A binder for this site had to cover a patch of nonpolar side chains while accommodating the acidic and basic residues around it. The target was a lysozyme-like protein from Homalodisca vitripennis, and the binder was a 78-residue miniprotein with three helices. All structures and outcomes here are computational predictions, and none has been checked by experiment.

Target sequence: MASLRVFLAASLICLARSQLNSQNERVTEICLGCICEAMSGCNLTRGCAEDDCGMFRITRLYWVDAGQPTLQLDDPKTDGAYQRCTLDPVCAARTVRGYMNKFIDKDCNGDGTVDCMDYAASHFLSGYSCSAPLDNDYAKTMRSCLAQVAGLAINKS

Starting binder: GLKEEFDIVHEAFKNLDLNSDESFQSLKQSADEVHGKLISALENGEADDVDETKQLLQDVQVLMVMLFLKYIRYKKSQ

Co-folded model of the target and the binder:
Amino acid sequence: MASLRVFLAASLICLARSQLNSQNERVTEICLGCICEAMSGCNLTRGCAEDDCGMFRITRLYWVDAGQPTLQLDDPKTDGAYQRCTLDPVCAARTVRGYMNKFIDKDCNGDGTVDCMDYAASHFLSGYSCSAPLDNDYAKTMRSCLAQVAGLAINKS
Amino acid sequence: GLKEEFDIVHEAFKNLDLNSDESFQSLKQSADEVHGKLISALENGEADDVDETKQLLQDVQVLMVMLFLKYIRYKKSQ
Repeated sequence: MASLRVFLAASLICLARSQLNSQNERVTEICLGCICEAMSGCNLTRGCAEDDCGMFRITRLYWVDAGQPTLQLDDPKTDGAYQRCTLDPVCAARTVRGYMNKFIDKDCNGDGTVDCMDYAASHFLSGYSCSAPLDNDYAKTMRSCLAQVAGLAINKS
Repeated sequence: GLKEEFDIVHEAFKNLDLNSDESFQSLKQSADEVHGKLISALENGEADDVDETKQLLQDVQVLMVMLFLKYIRYKKSQ
């Protein structure tokens, strides 16, 4: 069994690297992870519901707005491409990034700064109407996740 | 370097089980696959692979955050 301290240390290294990976990357890996946590507890075995699929609960219209990303060698016009992508954790994360790139500068909560809480609001509500009241439980889970994970990445330095 | 760093990360998670949590195991399998692709891209060192290598790095990093969140949830249940 691997040491839990070794796993924590390795995770902190990976989190610190994510802050250095791209100076222009606005949607961080921590933000994406917290969104899946708040949407489903990052439940990869959730499958599809009536109108959405996967751990990020991505709808077909959301996937279209994101640019219809697919698994490698897949075709967005083929039956099942949406489900195959959104049920895969890597393709789903890329779908969320693609969606957020469309709304990269949207200040959803009007606080003068565009950050992860704005991206989280665009994800939950829609980038077109993300100034509406955000669900309290979702917002609380997002803030708790960001504080917990980002706090560890900052303290590693 | 970078390759050694991600080899350490891979070694740290590949033996964790978290009580056979199915989401954790599926995320672990995805991370193992992407780690292999990332290591191969880094060993080839081609300038043409810069965008692919950056994408693979982002993919491993998001998977590691997800695995970490599963670990936190597991620790709370202990």

Initially, the binder's third helix supplied most of the interface: Val62, Val65, Met66 and Leu69 lay against the target, and Arg73 paired with target Glu37.

The first step put aspartate in place of Leu27, and the design underperformed the start in silico by a wide margin. This second-helix leucine had rested on target Leu44 and Pro89, whereas aspartate only grazed Leu44, and the binder shifted. A carboxylate was probably ill suited to so nonpolar a surface.

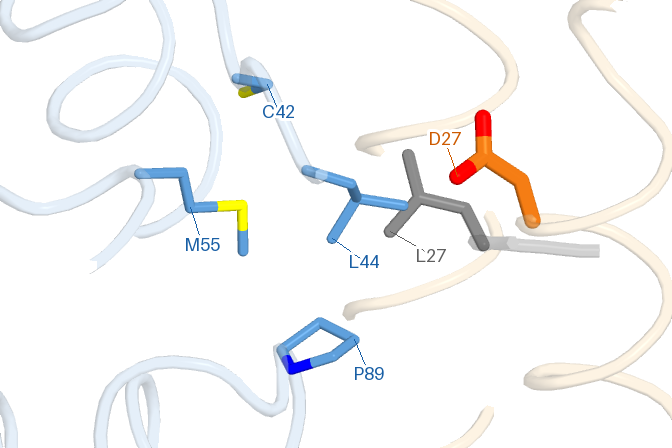
Aspartate in place of binder Leu27 near target Leu44 and Pro89, with the old side chain gray, the new one orange and target residues blue. In every panel, a dashed line is a polar contact in that particular model; the text counts only contacts that most of the models share.

Glutamate in place of Asp59, on the third helix, outperformed the start in silico and became the current lead. The longer side chain kept the contact with target Val90 and added a salt bridge to Arg94. The binder also moved: its first helix gave up contacts with target Ile13 and Arg17, while His10 reached target Asp88 and Val90, and Phe13 met target Leu44. This repositioning may have mattered more than the bridge.

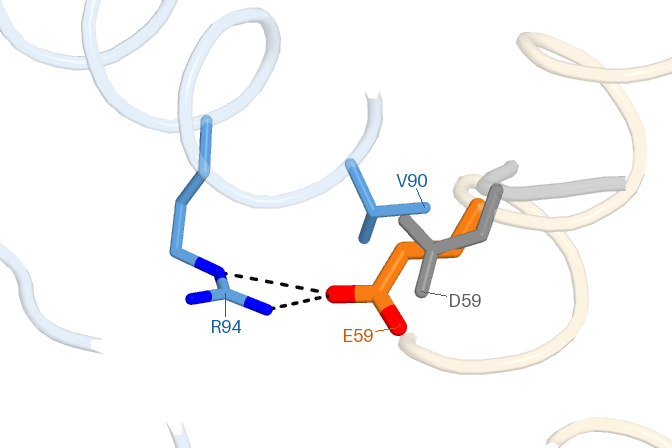
Glutamate in place of binder Asp59, beside target Val90 and Arg94.

Leucine in place of Ile39 left computed performance essentially unchanged. The second-helix isoleucine had only brushed target Ser18, and leucine made no lasting contact, so little seemed to be at stake.

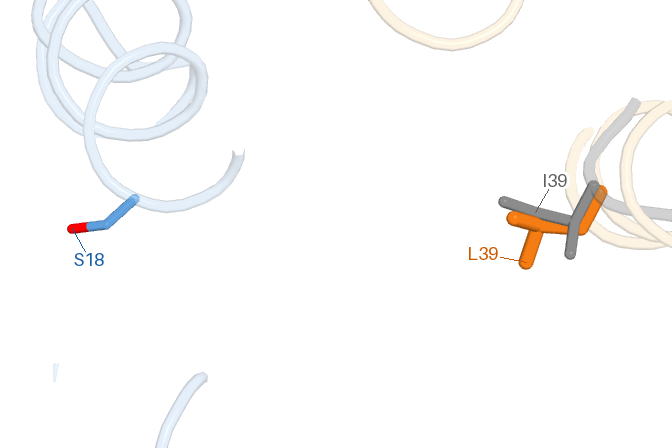
Leucine in place of binder Ile39, with target Ser18.

Glutamine in place of Glu59, arginine in place of Gln61 and phenylalanine in place of Met66 together matched the current lead in silico. Position 59 lost its salt bridge, and position 61 kept target Glu29 but lost Leu15 and a hydrogen bond to Ser18. Phenylalanine retained methionine's contacts with target Cys36, Met55, Phe56 and Pro89 and added Gly33, suggesting room for a ring.

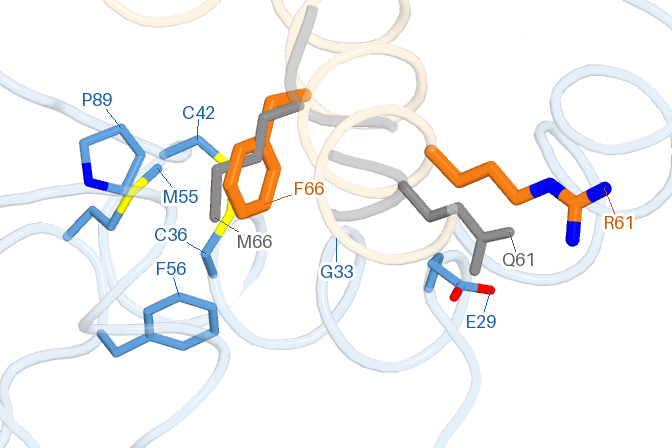
Phenylalanine in place of binder Met66 and arginine in place of Gln61, with target Glu29, Cys36, Met55 and Phe56.

With phenylalanine in place of Gln25, the design again performed comparably in silico. The ring, on the second helix, settled against target Phe7, which glutamine had scarcely reached, but brought no evident benefit.

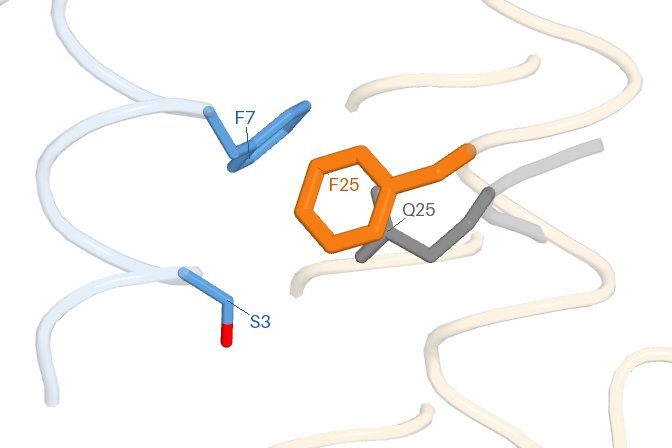
Phenylalanine in place of binder Gln25, near target Ser3 and Phe7.

The next step put serine in place of Gln25, asparagine in place of Lys54 and arginine in place of Phe68, and it markedly underperformed in silico. Phe68 had contacted target Leu8, Leu12, Val149 and Leu152; arginine only skimmed Leu152. Serine found no partner, and asparagine gained a hydrogen bond to target Asn21. The binder shifted, losing the contacts of His10 and Phe13 described above, but no single mutation could be blamed.

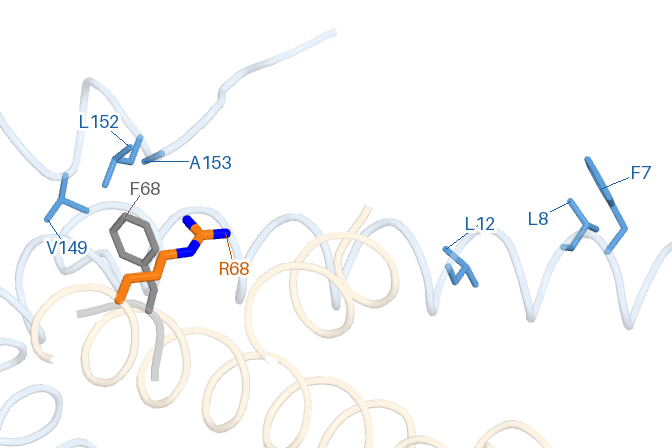
Arginine in place of binder Phe68, with target Leu8, Leu12, Val149 and Leu152.

Valine in place of Gln25 also fell far short of the current lead in silico. Valine made no stable contact, and the binder moved, again pulling His10 and Phe13 from their partners. Glutamine's faint contact could not explain this; possibly the β-branched valine suited the helix less well than glutamine or phenylalanine.

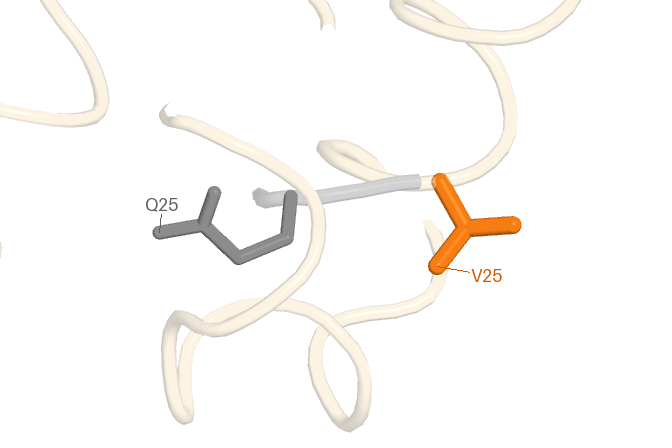
Valine in place of binder Gln25, with the old binder overlaid on the new pose and no target residue near enough to draw.

Phenylalanine in place of Leu67 made no appreciable difference in silico. The new third-helix ring reached target Phe7, where leucine had lacked a partner, while binder Phe68 traded target Val149 and Leu152 for Ser11 and Leu15.

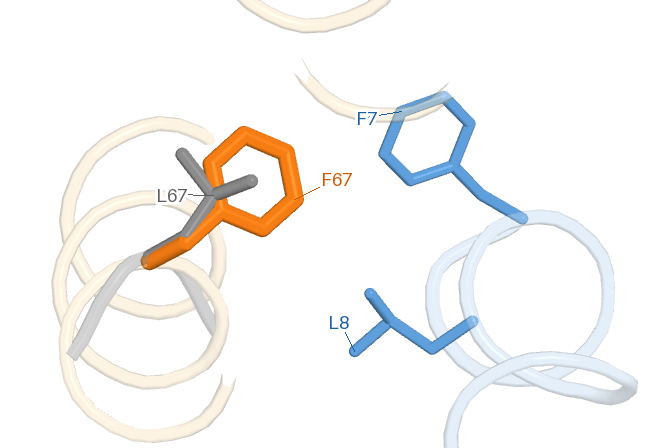
Phenylalanine in place of binder Leu67, near target Phe7 and Leu8.

A design with leucine in place of His10, tyrosine in place of Gln61 and histidine in place of Leu69 underperformed severely in silico. Its placement was too uncertain to assign new contacts. The mutations removed the groups that had hydrogen-bonded to target Asp88 and Ser18, and put a polar ring where leucine had met target Gly33 and Cys145; any of these could have contributed.

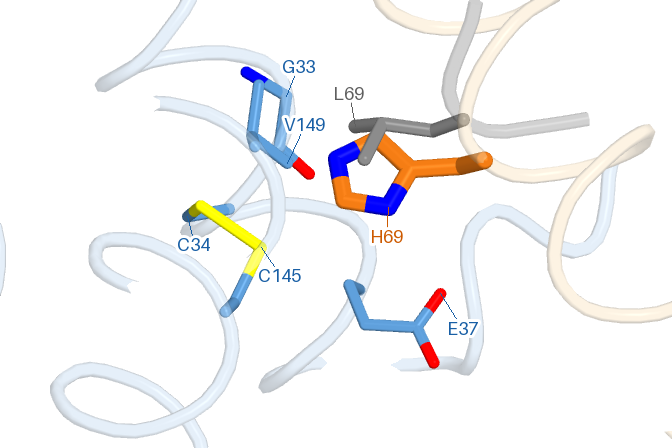
Histidine in place of binder Leu69, with target Gly33, Glu37, Cys145 and Val149.

Tryptophan in place of Lys28, on the second helix, greatly underperformed the current lead in silico. Lysine had touched target Phe7, whereas the indole engaged Met1, Leu4, Arg5 and Leu8. Its bulk may have favored a different arrangement, since the binder's first helix returned to target Arg17 and left Asp88, Val90 and Leu44.

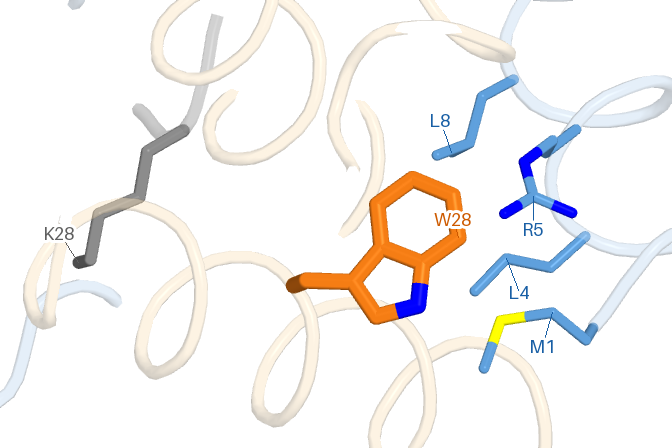
Tryptophan in place of binder Lys28, with the old binder overlaid on the new pose, beside target Met1, Leu4, Arg5 and Leu8.

Aspartate in place of Glu59, lysine in place of Phe68 and isoleucine in place of Lys70 jointly outperformed the current lead in silico, and all three were carried forward. Isoleucine exchanged a hydrogen bond to the backbone of target Cys42 for nonpolar contact with that residue, while keeping Leu44. Lys68 retained only Leu152 of phenylalanine's partners, and aspartate preserved the bridge to target Arg94. The binder shifted, bringing its Leu16, Gln55 and Gln58 against target Leu44, Arg94 and Arg97, respectively. A better overall fit was plausible, but the mutations' contributions could not be separated.

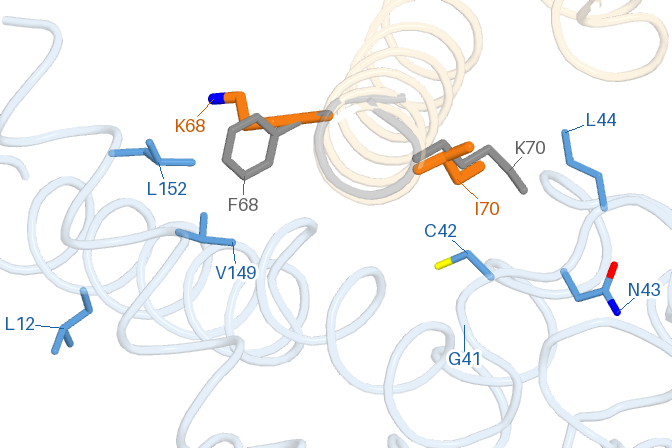
Isoleucine in place of binder Lys70 and lysine in place of Phe68, with target Cys42, Leu44, Val149 and Leu152.

Phenylalanine in place of Gln55 performed on a par with the new lead in silico. The ring lost glutamine's contact with target Arg94 and found no other, suggesting that this third-helix contact was dispensable.

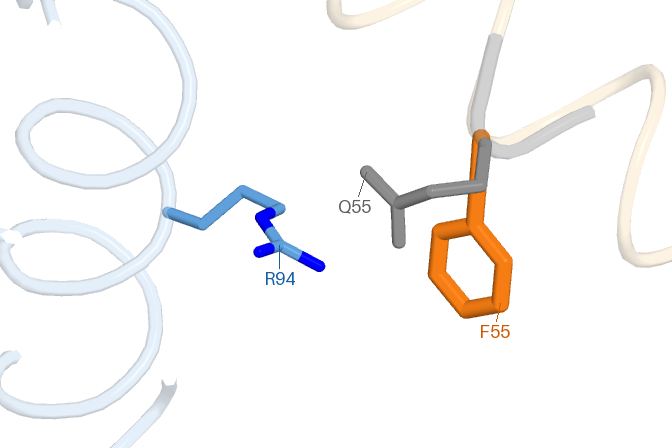
Phenylalanine in place of binder Gln55, with target Arg94.

Combining phenylalanine in place of His10, tyrosine in place of Leu16 and asparagine in place of Gln58 gave a design that substantially underperformed in silico. Phenylalanine lay against target Asp88, Pro89 and Val90 but could not reproduce histidine's hydrogen bond. Tyrosine, in the binder's loop, lost target Leu44, and the shorter asparagine hardly reached Arg97. Which loss mattered most remained unresolved.

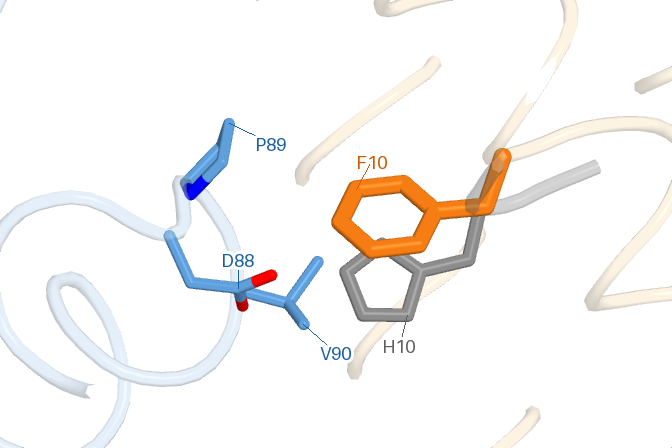
Phenylalanine in place of binder His10, beside target Asp88, Pro89 and Val90.

Glutamate in place of His35, glutamine in place of Asp59 and aspartate in place of Val62 left the design about level in silico. Position 35 stayed clear of the target, and position 59 lost its bridge to Arg94. Asp62 kept target Leu32 and gave up Glu29 and Ala93, but formed a salt bridge with Arg97 that may have compensated.

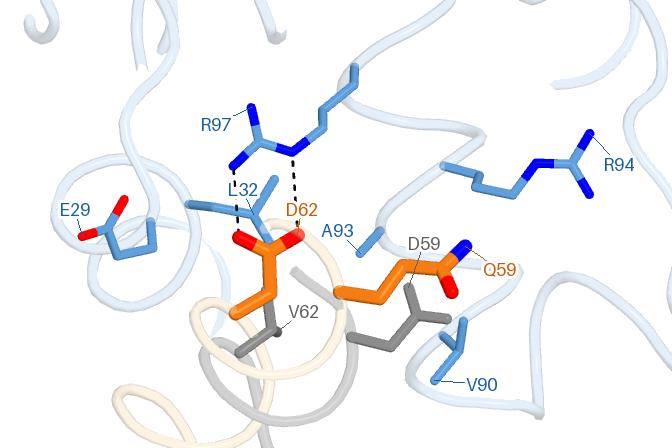
Aspartate in place of binder Val62 and glutamine in place of Asp59, with target Leu32, Val90, Arg94 and Arg97.

Glycine in place of Asp59 neither outperformed nor underperformed the current lead in silico. The bridge to target Arg94 disappeared, along with most of the contact with Val90, so neither appeared essential in this design.

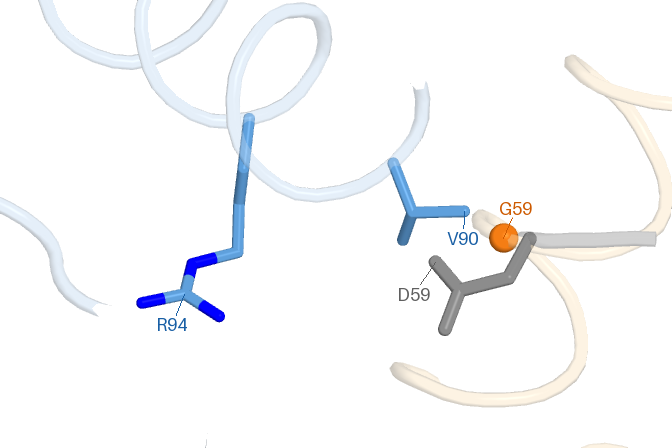
Glycine in place of binder Asp59, near target Val90 and Arg94.

Phenylalanine in place of Lys28, glutamate in place of Asp51 and glycine in place of Ile70 also gave little change in silico. Positions 28 and 51 had no persistent target contact before or after. Glycine lost target Cys42 and Leu44, while binder Met66, Ile72 and Arg73 gained contacts, which cautioned against crediting isoleucine alone for the earlier gain.

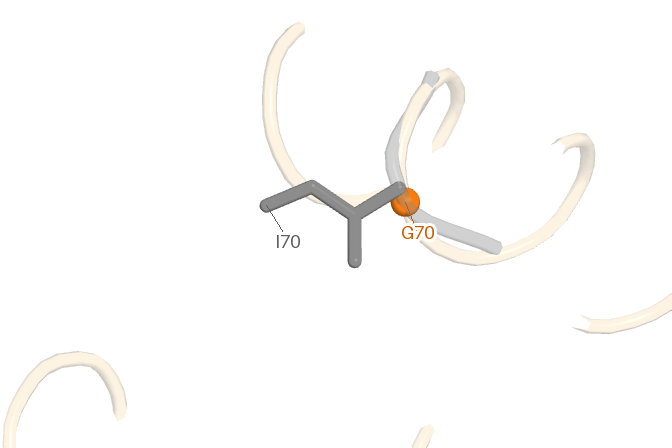
Glycine in place of binder Ile70, with the old binder overlaid on the new pose and no target residue within drawing range.

The best design overall far outperformed the start in silico and had a confidently predicted interface. With Asp59 restored, it differed only by lysine in place of Phe68 and isoleucine in place of Lys70.

Final binder: GLKEEFDIVHEAFKNLDLNSDESFQSLKQSADEVHGKLISALENGEADDVDETKQLLQDVQVLMVMLKLIYIRYKKSQ

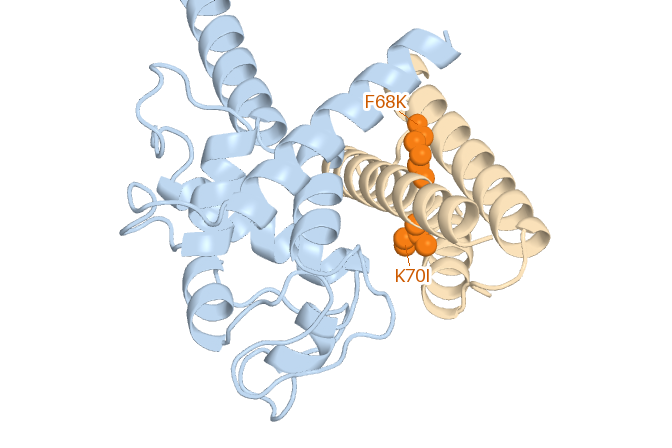
The final complex, with the target pale blue, the binder pale orange and side chains that differ from the start shown as orange spheres.

For this target, the predictions favored a largely nonpolar third-helix face: binder Val62, Leu63, Val65, Met66 and Leu69 against target Leu32, Pro89, Ile30, Phe56 and Val149, respectively, flanked by Arg73 pairing with target Glu37. The preferred pose also set a hydrogen-bonding histidine at binder position 10 against target Asp88, Lys14 against the same acid, and Phe13 and Leu16 on target Leu44. Lys68 and Ile70 were favored in combination. Position 59 was permissive, and in combined mutations position 66 accepted a ring and position 62 an acid. The predictions disfavored aspartate at 27, valine at 25, tryptophan at 28 and the combinations that replaced His10, and they gave no reward for adding aromatic contacts with target Phe7.